The target is the anaerobic benzoate catabolism transcriptional regulator from Eubacteriales.

Here is its sequence, which may be one domain of the protein: MNEIIKTVGERLKHCRMRKGLSQEQLAEKCGLHPTYIGQVERGEKNATIESIWKIANALELPLEVLFEKLVEYYSEEENLSAQAYNILDTLSKDDQRLMLTILNCIVKFRNK

And here is our starting nanobody, with residues numbered sequentially along the chain: EVQLVESGGGLVQAGGSLRLSCVASGIGFRSSIMAWYRQPPGNERDWVATIYGGNTEYADSVKGRFTVSRDNAKNTLYLQMNSLEPEDTATYYCWDWSNNIWGQGTLVTVSS

This is the structural model for those sequences.
Amino acid sequence: MNEIIKTVGERLKHCRMRKGLSQEQLAEKCGLHPTYIGQVERGEKNATIESIWKIANALELPLEVLFEKLVEYYSEEENLSAQAYNILDTLSKDDQRLMLTILNCIVKFRNK
Amino acid sequence: EVQLVESGGGLVQAGGSLRLSCVASGIGFRSSIMAWYRQPPGNERDWVATIYGGNTEYADSVKGRFTVSRDNAKNTLYLQMNSLEPEDTATYYCWDWSNNIWGQGTLVTVSS
């Protein structure tokens, strides 16, 4: 489905623009052609895994962030880990740390 | 389905202020990363600001004048625009990273 390709492209473009890079500058950083960068960003190219990895590294973008929510499980209600990630994802890094601390305390209590 | 609806655009004199809103609706909406873009007449869509967890980032052209924020209880993204200049004239769009959706846009016109 082309929706995944378009979504990855939009996310890469977003990150490039946040870093203030032109397509030409990004291409130079990752050893790809500027035309290819443009095609990937517009969802016109089914990029290789290697190309995506090079672009993401040049943008300092973790791949798990780039592919967030692109994998559907059999049922969203059955994927409690994904639901937990989505809840934490709305919080600041400091609040995420606090929530993890609380969660660890609950787990330790339950295991006693 | 998830939808984004921008509002708050209008005509304002240079030096004035506007606050844009982007209301997200739809069952199960949540997102870690949301952004504002703008499209000046006859030009490509440009990145304006991003909110990511508890962090904010701005394009150099708007830094210090624009503030992005959100109210998770209302599923609403805001863009406070101060010290507006004629160059800020554009259609402003909100974008959601997780669902890769765009709003319809709200027009901001800044007159001299």

All the structures and binding effects we discuss are predicted by computation, and none is measured in a laboratory.

We begin with S32→E in the binder's CDR1 and N100→G in CDR3. S32 has no steady partner, while N100 hydrogen-bonds to the target's T7 and rests against T7 and E10. Predicted binding is weaker, and the binder cannot be placed reliably. Glycine removes the side chain that meets T7 and loosens the loop, a plausible cost, though the added charge may contribute. We keep the starting design.

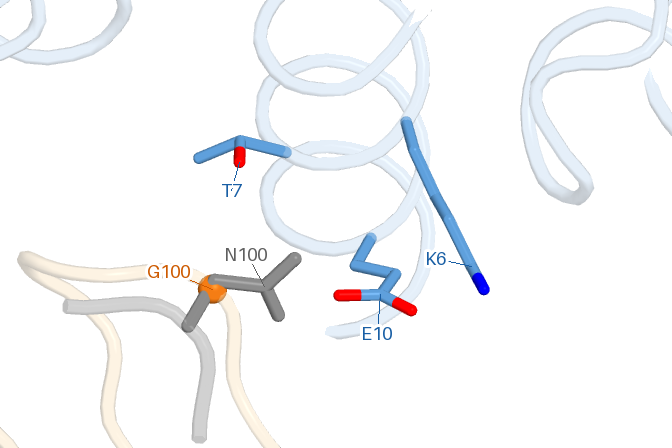
N100→G near the target's K6, T7 and E10, with the old side chain in gray, the new in orange and target residues in blue. In every panel, a dashed line is a polar contact in that particular model; only those that persist from model to model count as bonds in the text.

Trial 2 pairs S32→D with G53→L in CDR2. Neither original residue holds a lasting contact with the target. Predicted binding is essentially unchanged. D32 sits near the like charge of target E68, and L53 finds no partner. Neither seems to offer anything useful, and we keep neither.

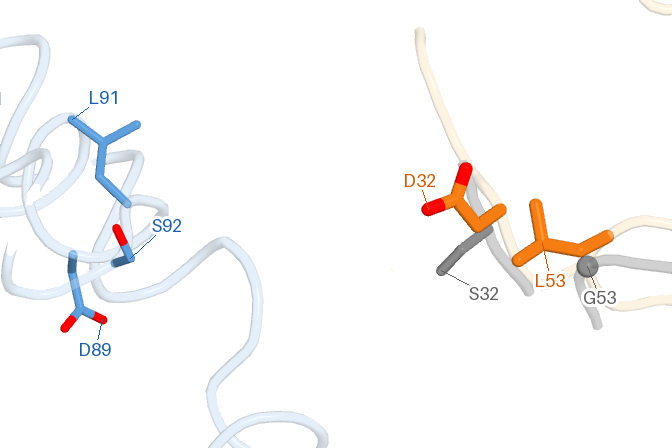
S32→D and G53→L, with the target's D89, L91 and S92.

Trial 3 makes I33→L in CDR1 and T50→E in CDR2. I33 grazes the target's H14, while T50 hydrogen-bonds to H14 and lies against both H14 and R18. Here predicted binding is stronger. L33 still only grazes the histidine, but E50 keeps the hydrogen bond and adds a salt bridge to R18. A carboxylate can serve both neighbors, which is the likeliest explanation, although the changes are not separated. This becomes the best design so far.

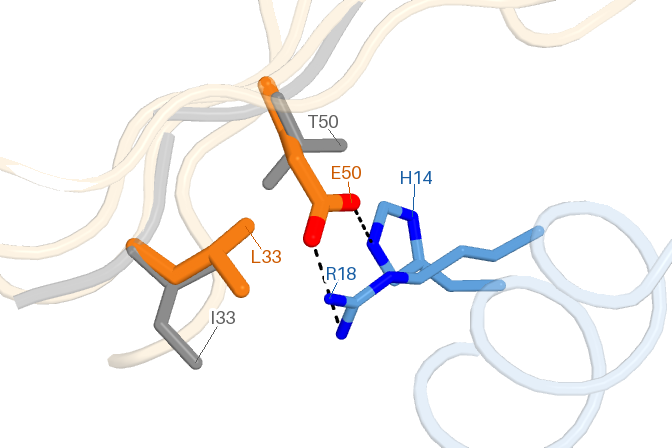
T50→E and I33→L by the target's H14 and R18, with the old binder laid onto the new pose.

Next come E50→T and, in CDR3, N99→R. E50 engages the target's H14 and R18, whereas N99 just brushes Y73. Predicted binding stays about level. T50 keeps the H14 hydrogen bond and loses R18, but R99 forms a salt bridge with target E72, and the binder's framework W102 settles against target E10. Gains may be offsetting a loss. We stay with the trial 3 design.

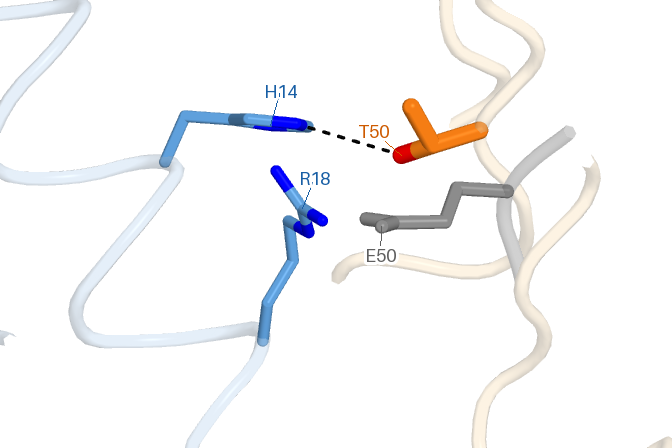
E50→T beside the target's H14 and R18.

In trial 5 we have A35→F in CDR1 and S98→Y in CDR3. A35 lightly touches the target's H14, and S98 makes a backbone hydrogen bond to R11. The result is much weaker predicted binding, with no dependable pose. Both changes put a large ring in place of a small side chain, so crowding at either site could be responsible. We drop both.

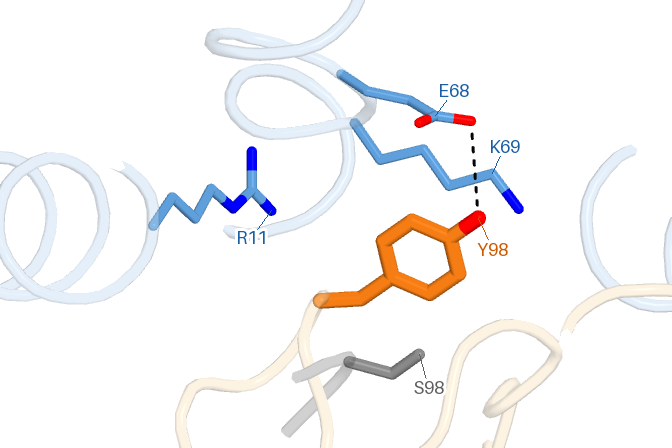
S98→Y with the target's R11, E68 and K69.

Trial 6 changes CDR3 with W95→D, W97→E and S98→D. W95 lies against the target's E10, R11 and H14. W97 covers R11, H14, C15 and V65 and, like S98, makes a backbone hydrogen bond to R11. Predicted binding is far weaker, and the complex becomes uncertain. Acids might seem good partners for R11, but they give up the tryptophans' broad surfaces and bring negative charge toward the target's E10 and E68. None is kept.

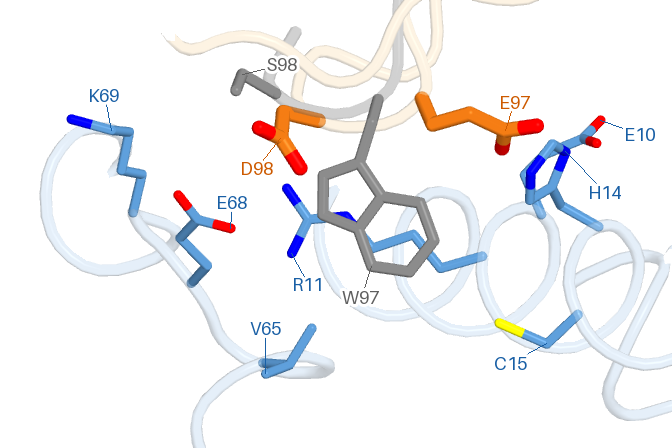
W97→E and S98→D laid onto the earlier design's pose, near the target's E10, R11, H14, C15, V65 and E68.

Now consider S32→K with L33→V. These CDR1 residues make only glancing contact, with the target's E68 and H14 respectively. The pair gives weaker predicted binding. Yet K32 forms a salt bridge with target D89, and V33 still grazes H14. The contacts don't explain the loss, and they show that a new salt bridge is no guarantee. We carry neither forward.

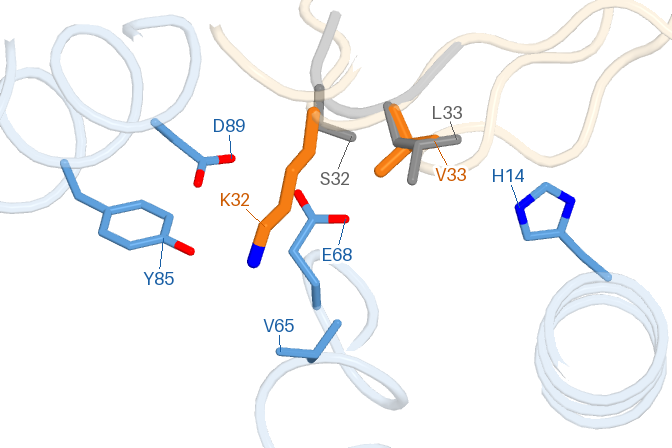
S32→K and L33→V, with the old binder laid onto the new pose, near the target's H14, E68 and D89.

Trial 8 combines S32→Q, W97→D and N99→L. S32 and N99 skim the target's E68 and Y73, while W97 spans the patch from R11 to V65. Predicted binding comes out much weaker, without a trustworthy pose. The chief suspect is D97, since a short, charged side chain is a poor cover for the target's nonpolar C15 and V65. The best design so far stands.

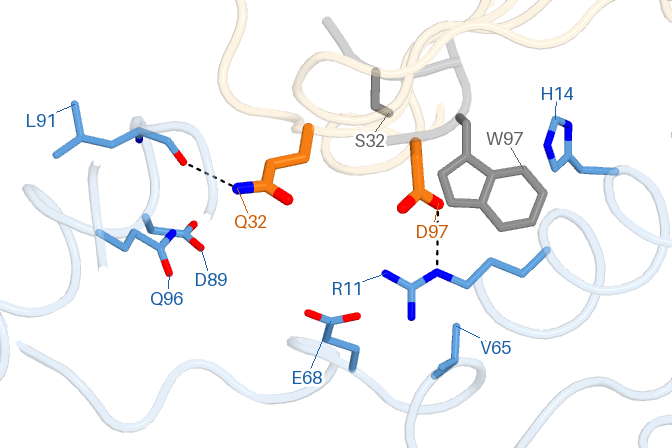
W97→D and S32→Q, with target residues including R11, H14, V65, E68 and D89.

Trial 9 brings A35→T and W97→Q. The alanine sits at the edge of target H14, and the tryptophan lies across H14 and its neighbors. We get far weaker predicted binding and no settled placement. Glutamine is neutral, so unwanted charge cannot be the whole story at position 97. Losing the ring probably matters, though T35 may also hurt. Both are discarded.

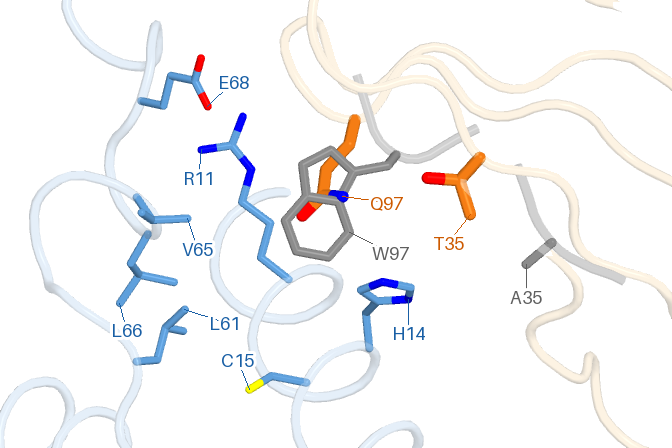
W97→Q and A35→T, with target residues including R11, H14, C15 and V65.

In trial 10, E50→T accompanies W97→F. E50 bonds to the target's H14 and R18, and W97 contacts R11, H14, C15 and V65. Predicted binding is substantially weaker, and the pose is unreliable. T50 was tolerated in trial 4, albeit alongside R99, so suspicion falls on F97. Phenylalanine is aromatic, but it is smaller than tryptophan and lacks its ring NH. We keep E50 and W97.

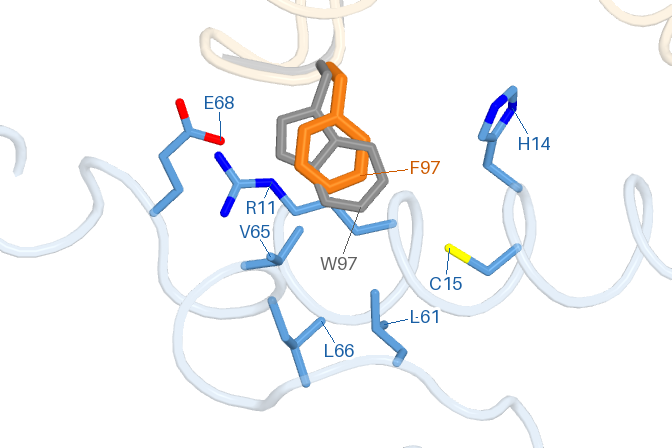
W97→F near the target's R11, H14, C15, L61 and V65.

Trial 11 works on CDR2, with E50→F and E57→D. Both glutamates form salt bridges with the target's R18, and E50 also hydrogen-bonds to H14. This leaves predicted binding far weaker, with no clear binding arrangement. Phenylalanine adds bulk and can make neither polar interaction, while the shorter aspartate may struggle to reach the arginine. We cannot divide the blame, and we keep neither.

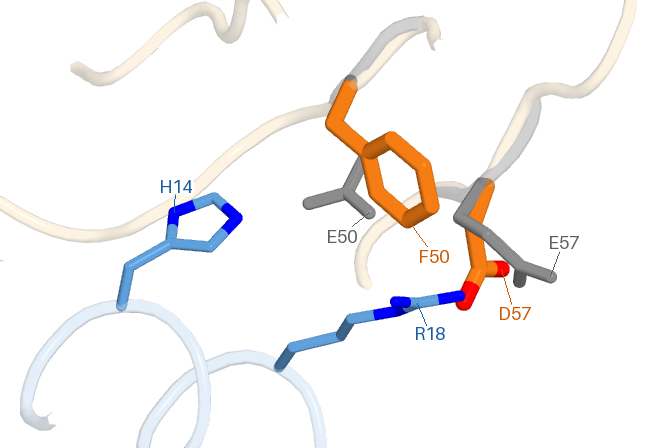
E50→F and E57→D laid onto the earlier design's pose, beside the target's H14 and R18.

Back in CDR3, we take W97→L and N100→E. W97 sits on the target's R11, H14, C15 and V65, and N100 meets T7 and E10. Much weaker binding is predicted, and the binder's position is in doubt. Leucine is hydrophobic but probably covers too little, and E100 could be repelled by target E10. These changes are set aside.

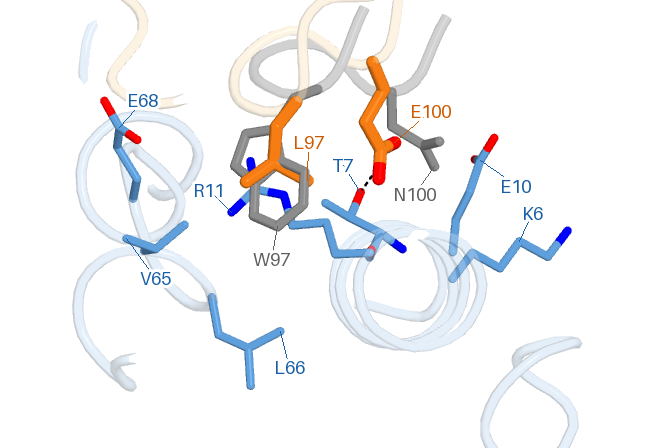
W97→L and N100→E, with target residues including T7, E10, R11 and V65.

Trial 13 joins L33→Y, A35→L and W97→F. All three original residues touch the target's H14, the first two lightly and W97 as part of its wider footprint. Predicted binding is far weaker, and no convincing pose emerges. Extra bulk in CDR1 apparently does not compensate for the smaller ring, and may itself crowd the histidine. The trial 3 design remains our reference.

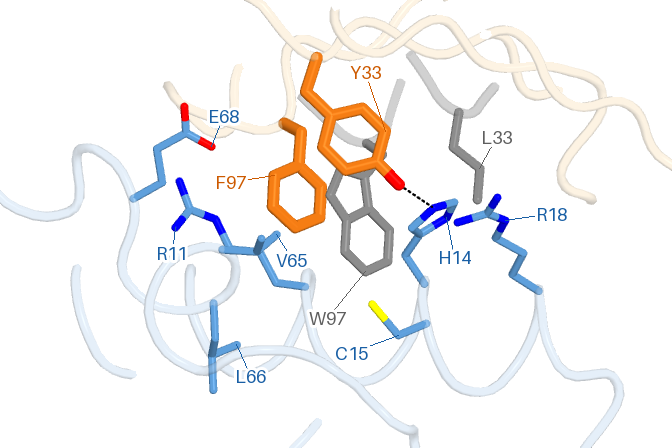
W97→F and L33→Y, with target residues including R11, H14, R18 and V65.

For trial 14, the changes are R30→G in CDR1 and S98→T in CDR3. R30 brushes the target's K69, and S98 makes its backbone hydrogen bond to R11. The pair yields stronger predicted binding. T98 preserves that bond and now rests against K69, while G30 has no steady contact. Threonine's extra methyl group may improve the fit, and removing a positive charge near the lysine may help too. Both enter the best design so far.

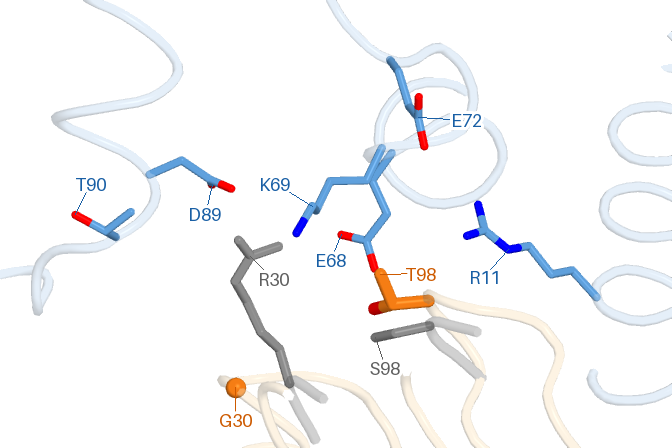
S98→T and R30→G, with target residues including R11, E68 and K69.

Trial 15 puts S32→N together with N55→R in CDR2. Neither old side chain has a regular partner on the target. Predicted binding turns out much weaker. N32 just reaches target K69, and R55 lies near the like charge of target R18. Repulsion is possible, but this pair cannot establish it as the cause. We stay with the trial 14 design.

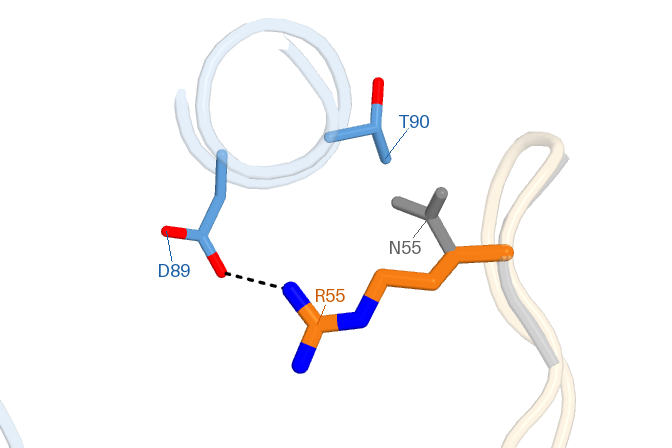
N55→R, with the old binder laid onto the new pose and the target's D89 and T90 drawn.

Trial 16 makes L33→Q and W97→F. L33 grazes the target's H14, and W97 now hydrogen-bonds to target E68 in addition to its earlier contacts. Predicted binding is far weaker, with no credible placement. Phenylalanine has now fared badly with different companion changes, which suggests that this patch needs tryptophan's size and perhaps its hydrogen-bond donor. We retain neither change.

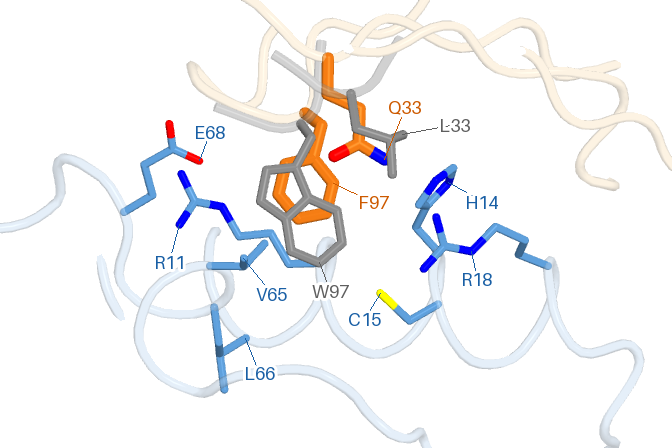
W97→F and L33→Q, with target residues including R11, H14, C15, V65 and E68.

Trial 17 combines Y52→E and N55→R in CDR2 with N99→K in CDR3. Y52 skims the target's E68, and neither asparagine has a steady contact. Together they make predicted binding stronger. K99 lies against target Y73, and the binder's W102 gains contact with target E10. These may outweigh two awkward placements, E52 near target E68 and R55 near target R18, though we cannot credit any one change. Since R55 appears here too, it is not enough by itself to explain trial 15. We keep all three.

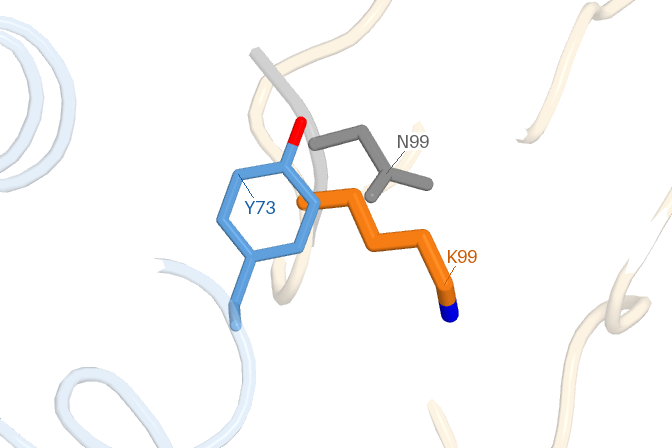
N99→K beside the target's Y73.

That design is the best overall. It carries R30→G, I33→L, T50→E, Y52→E, N55→R, S98→T and N99→K, its interface is modelled with confidence, and its predicted binding is far stronger than the start's.

Its sequence is: EVQLVESGGGLVQAGGSLRLSCVASGIGFGSSLMAWYRQPPGNERDWVAEIEGGRTEYADSVKGRFTVSRDNAKNTLYLQMNSLEPEDTATYYCWDWTKNIWGQGTLVTVSS

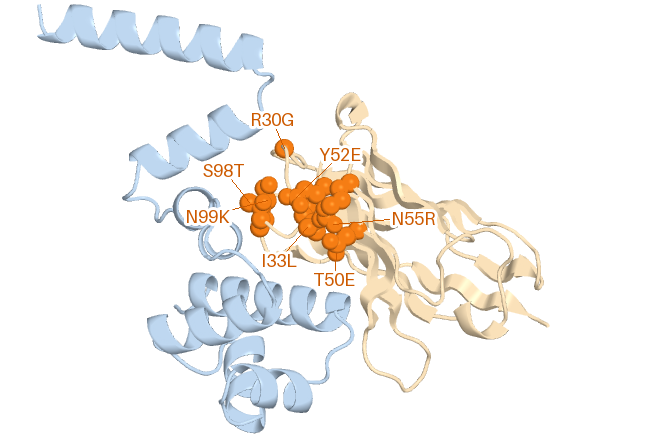
The whole final complex, with the target in pale blue, the binder in pale orange and side chains that differ from the start as orange spheres.

So what does this target want? The predictions favor broad aromatic surfaces against its helix bearing E10, R11 and H14, supplied by the binder's W95 and W97, with W97 also reaching C15, V65 and E68. W97 is never changed alone, but every variant without it has far weaker predicted binding. The predictions also favor a glutamate at binder position 50, serving target H14 and R18, with framework Y37 hydrogen-bonding to H14 and framework W47 lying against R18.

Along CDR3, the favored design has a small threonine at 98 by target R11 and K69, a long basic side chain at 99 against Y73, and an asparagine at 100 against T7 and E10. Those preferences are less certain, because the changes come in groups. With the same caution, the predictions argue against replacing the CDR3 tryptophans, enlarging A35, putting bulky rings at 50 or 98, or shortening E57, and none of the variants at S32 offers a reason to give up the serine.